# Editing a nanobody against a TrkA family protein

The target was a TrkA family protein from Eubacteriales. Its binding site comprised the edge of a β-strand and the helices flanking it.

Target sequence: MKIGIAGGREEADYLIGLLMKDKHRLIVINDDRTYCEHLAAEYDKISVVYGNPGSEEVLSDAGIRGADVMIALSGKDADNLEICQMAKQMFSVRKTVCMVKNPGNVEIFKELGIDQVISPVHILAQYLTQSS

Starting nanobody (VHH): QVQLVESGGGLAKPGGSLRLSCVATGTVDSISIGGWYRQAPGKDRELVAEISSDGSTNYADSVKGRFTISRDDAKNAVYLQMSDLKSEDTAVYYCNILLAEERPLYSRLYGYWGQGTRVTVSS

The two are predicted to dock like this:
């Protein structure tokens, strides 16, 4: 698959490591220059773009057009929403995945067109209430 | 496609000197960071020295004052001048070059590793 990964650090690093075990074309867009340099040094077969993933120009030039998945992992829910909306609406990305810090944003972001919205706190709460 | 050609390794006596060279060939835009790493038998690969596009350098504590990293952007080359060699410097040395394609709002970064060149310092 062609997969865009926007933002994140520890969660992005773990996810990239797992995805590199398969035949995926990864495009990583991150606004931390040092982290981008680390990724480019560690992985010789991923596309690493240092830039603002919330910028239309950066997304266009990163080559995410027509990607199978865009995954937004920044620490700001609003930025992740914007990234996913641009990816789907402007660049014809087939599936958008958004991580959110505020579990109250899960249903709202789905209503705004995000294909999959993930709240770690919401998932933990569901697990605890189901196990009782 | 970019390829790295490493040279300058070999056998040295304690206190001696060697100069490692790493030349990037193929479609090369610009070197963002050039560096040398080493791996001794049974140990993990470790950073030895790196040099940024602005000339800033970073050295491992074990080589400060003895090794000097430099770059020649006209030749797309990175060099490691090793002086006052010690038996602890025995390792395979790997060139690492990070290329940058710079644009006004973003940069694409590409990392490349050399095949390794052996340095042996015999007591």
């Amino acid at each position: 698959m062609k997969i865009g990964i926007a933002g994140g650090r520890e969660e992005a690093d773990y996810l990239i490591g797992l995805l590199m075990k398969d035949k995926h074309r990864l495009i990583v867009i991150n606004d931390d220059r040092t982290y981008c340099e680390h990724l480019a040094a560690e992985y010789d077969k991923i596309s690493v773009v240092y830039g603002n993933p919330g910028s239309e120009e950066v997304l266009s030039d990163a080559g995410i057009r027509g990607a199978d998945v865009m995954i937004a992992l920044s620490g700001k829910d609003a930025d992740n929403l914007e990234i996913c909306q641009m990816a789907k609406q402007m660049f014809s990305v087939r599936k958008t995945v958004c991580m959110v810090k505020n579990p109250g944003n899960v249903e709202i972001f789905k209503e705004l067109g995000i294909d999959q919205v993930i709240s770690p706190v919401h998932i933990l709460a569901q697990y605890l209430t189901q196990s009782s | 496609q970019v390829q790295l050609v490493e040279s300058g390794g070999g056998l040295a006596k304690p206190g001696g000197s060697l100069r490692l060279s790493c030349v990037a060939t193929g479609t090369v835009d610009s070197i963002s960071i050039g560096g040398w790493y080493r791996q001794a038998p049974g140990k993990d690969r470790e950073l030895v020295a790196e040099i940024s596009s602005d000339g800033s350098t970073n050295y491992a504590d074990s080589v400060k004052g003895r090794f000097t990293i430099s770059r020649d952007d006209a030749k797309n080359a990175v060099y490691l001048q090793m002086s006052d060699l010690k038996s602890e410097d025995t390792a395979v040395y790997y060139c690492n070059i990070l290329l940058a394609e710079e644009r006004p709002l973003y940069s694409r970064l590409y990392g490349y590793w050399g095949q390794g060149t052996r340095v042996t310092v015999s007591s």

Residues are numbered sequentially along each chain, without an antibody numbering scheme. Every structure and outcome here was computed rather than measured.

In the starting design, which served as the first lead, CDR3 paired backbone to backbone with target V48 and Y50, while CDR1 met the helix carrying target R33 and E37. Below, residues belong to the binder unless labelled as the target's.

## L109M + G111Y

In CDR3, L109 rested against target C36 and E37, and G111 grazed target A40 and D44. In prediction, this design greatly underperformed the current lead. No reliable binding pose emerged. Tyrosine may have been too bulky for the glycine's place, though methionine could also have contributed.

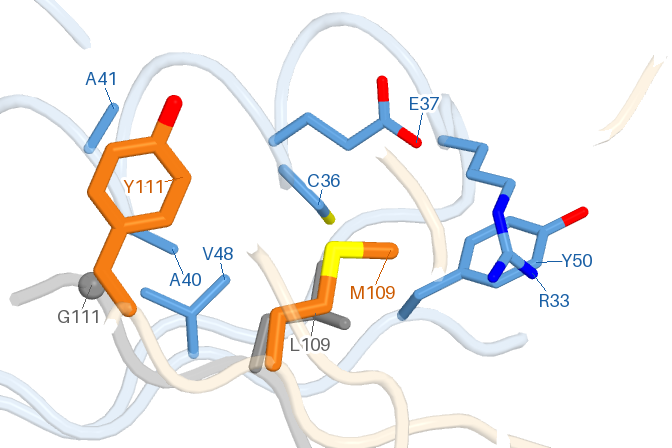
L109M + G111Y near target C36, E37 and A40, with old side chains gray, new ones orange and target residues blue. Throughout, dashed lines are the polar contacts of just the one model drawn; the text counts only contacts that most of the models share.

## Y106T + R108K + L109F

Y106 lay against target V49, V58 and D61, R108 hydrogen-bonded to target S47 and the backbone of target D61 and A62, and L109 touched target C36 and E37. The edits were a predicted gain for binding, and all three were carried forward.

T106 kept the packing and added a hydrogen bond to target D61. K108 retained only the backbone bond to target D61 among the arginine's hydrogen bonds, while nearby R103 gained a salt bridge to that aspartate. F109 spread across target R33, C36, E37, A40, V48 and Y50. Its ring probably filled the space between helix and strand more fully, although no edit was tested alone.

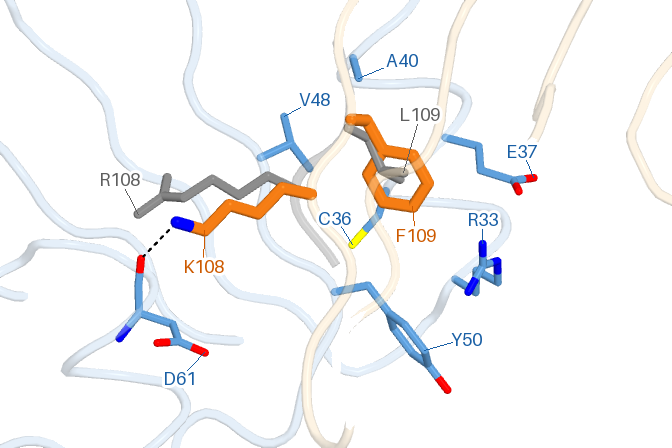
L109F + R108K beside target C36, V48, Y50 and D61.

## L98A + E102Q

In CDR3, L98 packed against target E37 and A40, and E102 formed a salt bridge with target R33. Predicted binding fell sharply. The binder found no dependable placement, plausibly because it gave up nonpolar bulk and a complementary charge together.

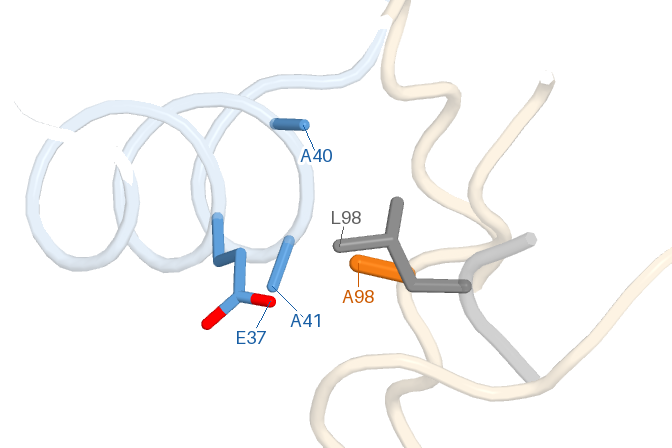
L98A beside target E37, A40 and A41.

## L98I + E102P

These edits replaced the same helix-packing leucine and salt-bridging glutamate. Modelled binding went far down. I98 shifted to target A41, and P102 made no lasting contact. Losing the charge pair was a likely cost, and proline may also have distorted the loop.

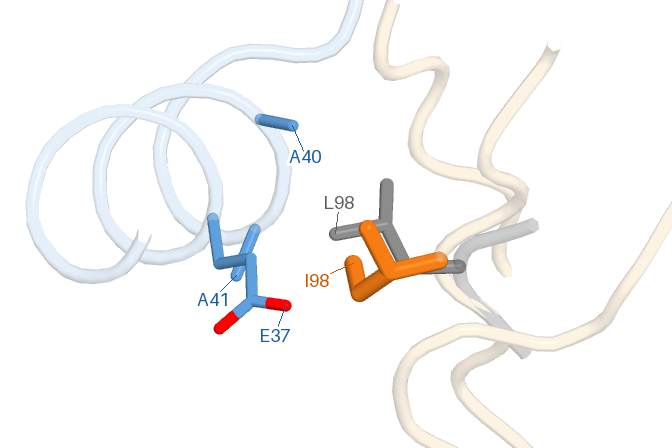
L98I beside target E37, A40 and A41.

## S32D + R103A + S107A + K108R

S32 of CDR1 hydrogen-bonded to target E37, S107 to target R33, and K108 to the backbone of target D61, whose side chain paired with R103. This sequence was predicted to bind much more loosely. D32 put a negative charge near target E37, and the alanines removed the salt bridge and the bond to target R33. R108 kept the backbone bond. Repulsion and lost polar contacts probably combined.

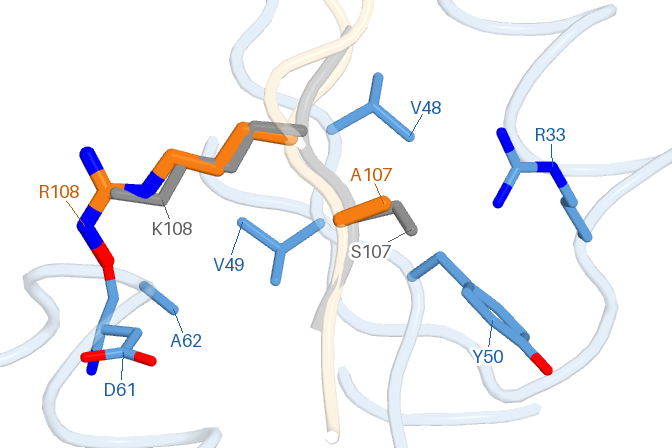
K108R + S107A near target R33, Y50 and D61.

## S32A + I33L + E102R

S32 and I33 both touched target E37, while E102 paired with target R33. The variant was expected to bind far less tightly than the current lead. Its pose was unresolved, but an arginine facing target R33 would plausibly turn attraction into repulsion.

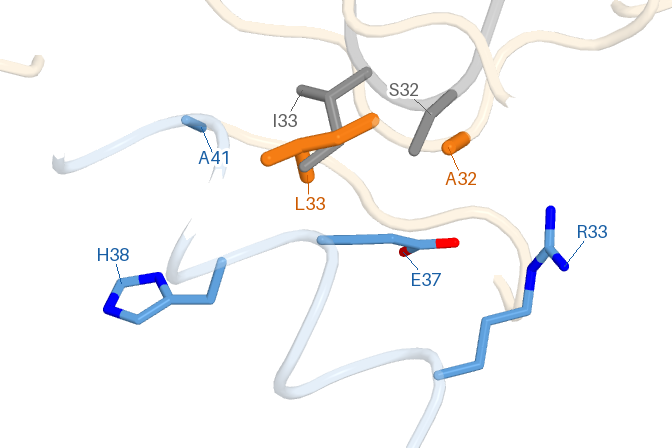
I33L + S32A near target R33, E37 and H38.

## S53P + S107R

S53 of CDR2 brushed target E37, and S107 bonded to target R33 and the backbone of target Y50. The design fell far short of the current lead in predicted binding and had no credible pose. R107 may have repelled target R33, or proline may have strained CDR2.

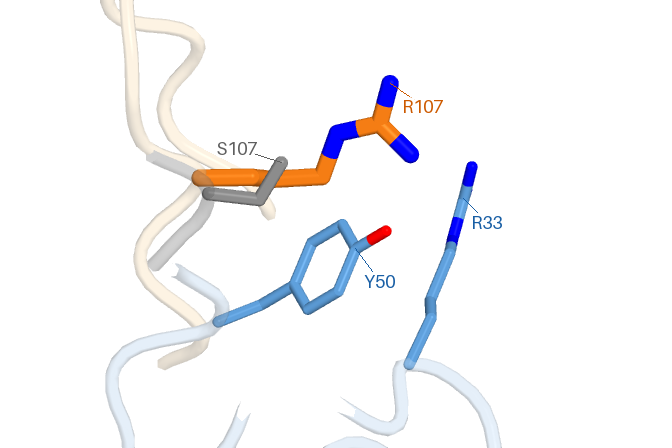
S107R beside target R33 and Y50.

## S32D + L98E + E102Y + S107A

S32 and L98 contacted target E37, while E102 and S107 held target R33. The set was a large predicted loss, with no trustworthy pose. It likely crowded two new acids around the target's glutamate while stripping its arginine of both partners.

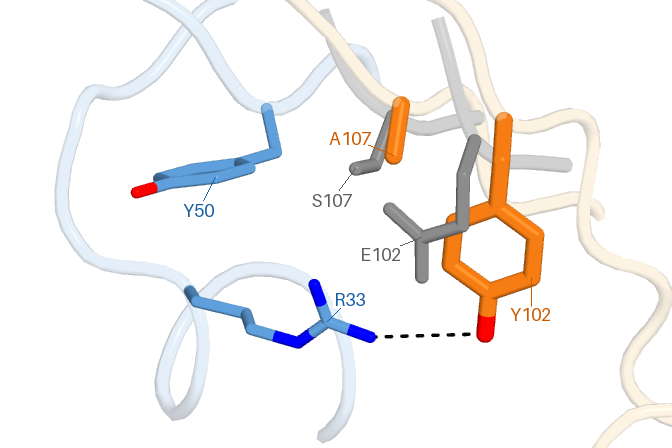
S107A + E102Y near target R33 and Y50.

## L98A + L105R

L98 sat on target E37 and A40, and L105 of CDR3 on target E57. Computed binding was greatly reduced. R105 formed a salt bridge with target E57, but A98 left target E37, and packing on target V48 and V49 diminished. The new charge pair apparently could not compensate.

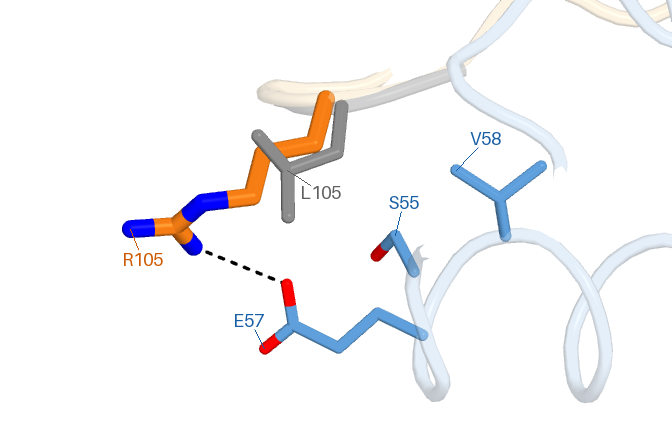
L105R beside target S55, E57 and V58.

## I33S + T106N + F109Y

I33 touched target E37, T106 covered target V49, V58 and D61, and F109 lay between helix and strand. Predicted binding dropped steeply, and no convincing complex formed. All three edits added polarity at packing positions, a possible shared cause.

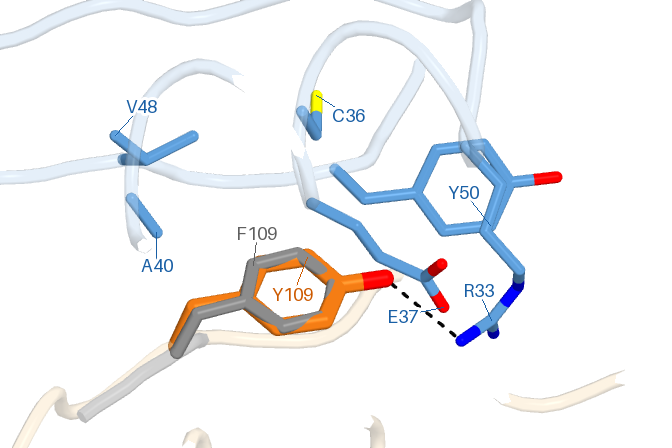
F109Y among target C36, A40, V48 and Y50.

## S107T + G111N

S107 bonded to target R33 and Y50, whereas G111 had no stable contact. The edited sequence was modelled to bind more tightly and became the current lead.

T107 preserved the serine's contacts, and its branched side chain may have favored strand pairing. N111 hydrogen-bonded to target D44 and the backbone of target A40 and A41, and framework W113 also reached target D44. A compact amide seemed well suited to this polar helix end, though the credit could not be divided.

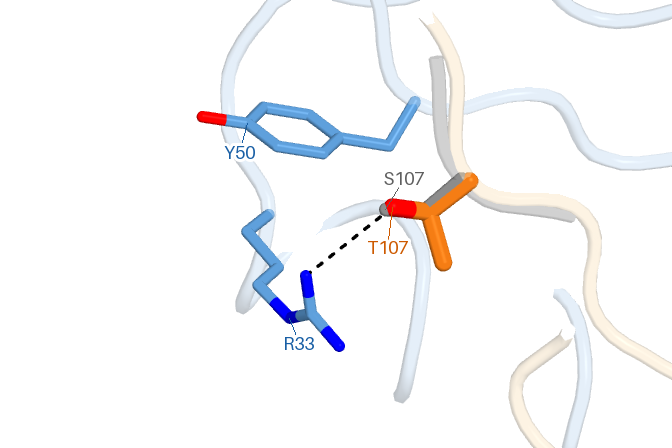
S107T beside target R33 and Y50.

## T107K + F109Y

T107 hydrogen-bonded to target R33, and F109 packed on target C36, E37, A40, V48 and Y50. This variant was predicted to bind much less tightly. Backbone pairing survived, but target R33 lost its links to both position 107 and E102, and Y109 lost contact with target Y50. Lysine probably repelled the arginine, and the tyrosine hydroxyl may have fitted poorly.

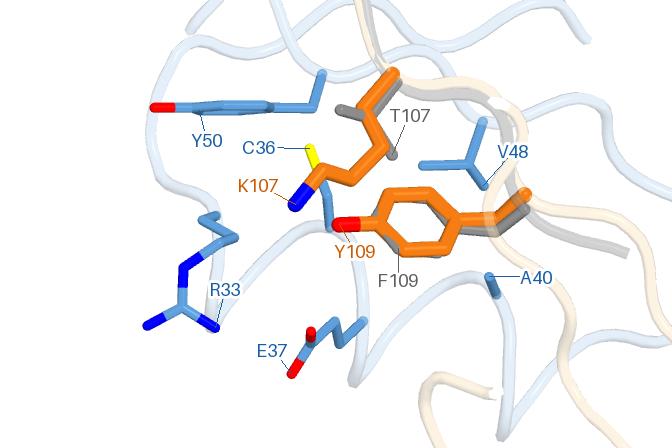
F109Y + T107K near target R33, V48 and Y50.

## S52T + T107V + K108R

S52 of CDR2 made no regular contact, T107 bonded to target R33, and K108 touched target V49 and D61. The design roughly matched the current lead in prediction and was not adopted. T52 stayed uninvolved, V107 packed against target R33, and R108 gained a salt bridge to target D61, while several hydrogen bonds elsewhere disappeared. The hydroxyl at 107 thus appeared dispensable in this setting.

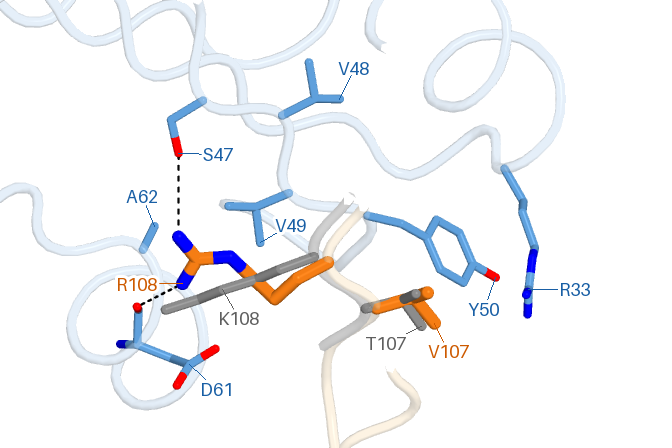
K108R + T107V near target R33, Y50 and D61.

## I31M + S56E + T57I + L105Y

I31 in CDR1 and S56 and T57 in CDR2 had no persistent target contacts, while L105 leaned on target E57. The set was a predicted gain, and all four edits entered the current lead. Only Y105 touched the target, still at E57, and two backbone hydrogen bonds elsewhere were lost. The contacts did not explain the improvement.

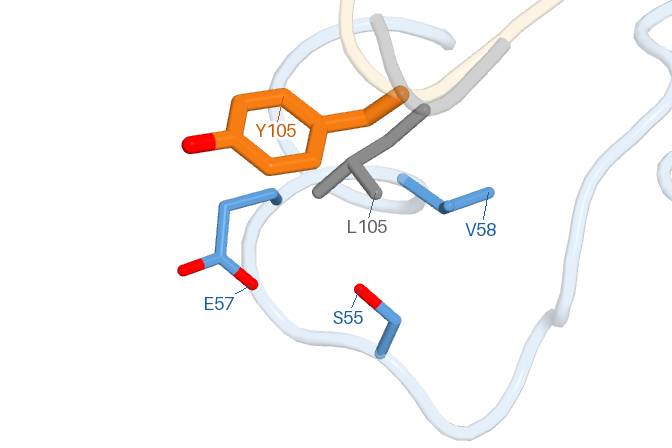
L105Y beside target S55, E57 and V58.

## I33G + E50F + A100E + Y105W

I33 contacted target E37, E50 of CDR2 had no steady partner, A100 of CDR3 skimmed target R33, and Y105 met target E57. Expected binding was sharply reduced. W105 kept its contact and F50 reached target A41, but G33 lost its packing. E100 paired with target R33 while approaching target E37, so repulsion may have offset that attraction.

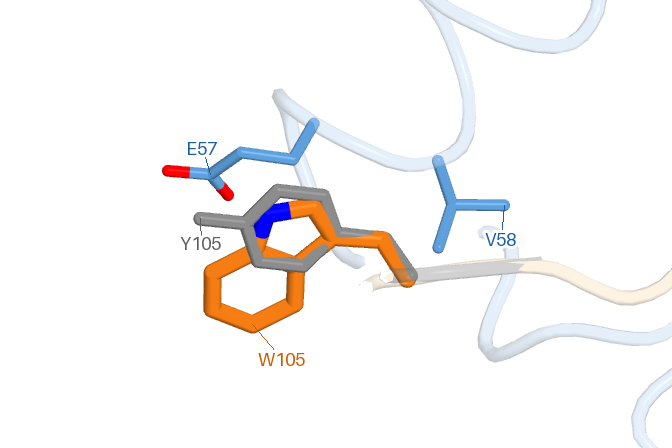
Y105W beside target E57 and V58.

## S32D + Y105F + K108R + F109Y

S32 bonded to target E37, Y105 touched target E57, K108 packed on target V49 and D61, and F109 spanned helix and strand. Modelled binding went down heavily. F105 stayed on target E57, but R108 and Y109 lost their packing on the strand. D32 paired with target R33 yet sat near the like-charged target E37. Repulsion and poorer packing were the likely costs.

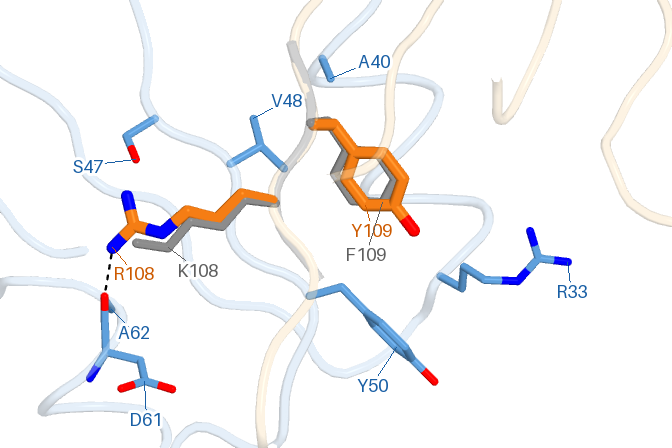
F109Y + K108R near target A40, V48, Y50 and D61.

## S32L + I33Y + Y105F + T106I

S32 and I33 contacted target E37, Y105 lay on target E57, and T106 hydrogen-bonded to target D61. This sequence was predicted to bind more loosely. L32 and I106 still packed but could form no side-chain hydrogen bonds, Y33 lost steady contact, and F105 only grazed the target. Greasier side chains apparently made poor substitutes for the small hydroxyl-bearing ones.

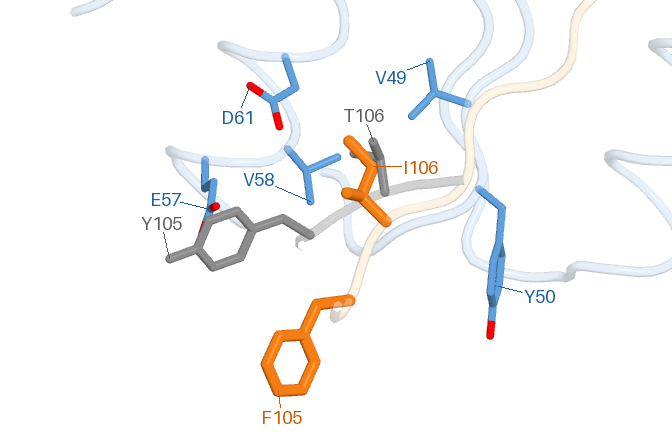
T106I + Y105F near target V49, E57, V58 and D61.

## What the target wants from a binder

The best design carried I31M + S56E + T57I + L105Y + Y106T + S107T + R108K + L109F + G111N. It had a confidently modelled interface and far better predicted binding than the start.

Final sequence: QVQLVESGGGLAKPGGSLRLSCVATGTVDSMSIGGWYRQAPGKDRELVAEISSDGEINYADSVKGRFTISRDDAKNAVYLQMSDLKSEDTAVYYCNILLAEERPYTTKFYNYWGQGTRVTVSS

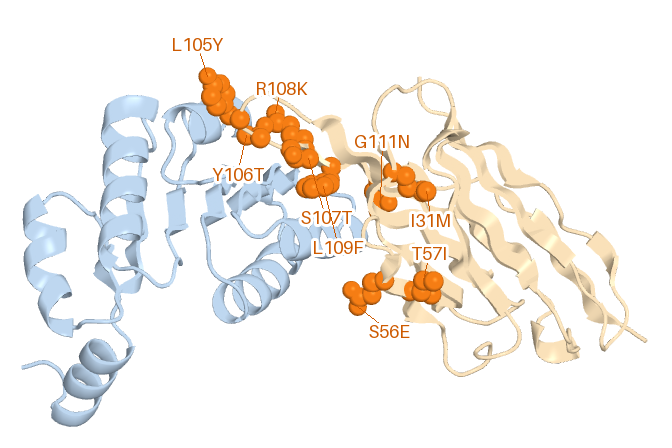
The final complex, with the target pale blue, the binder pale orange and side chains differing from the start as orange spheres.

Because edits came in groups, preferences at single positions remain inferences. The predictions favor a CDR3 that pairs with the target's strand through a compact residue at 107, such as threonine or valine, and sets phenylalanine at 109 between strand and helix. Around target D61, they favor arginine at 103, threonine at 106 and lysine or arginine at 108. Tyrosine at 105 suited target E57, and asparagine at 111 suited target D44.

On the helix carrying target R33 and E37, they favor serine at 32, isoleucine at 33, leucine at 98 and glutamate at 102, since every design that replaced any of these fared worse. They disfavor acids close to target E37, positive charges facing target R33 and tyrosine at 109. A new salt bridge did not rescue designs that also gave up packing.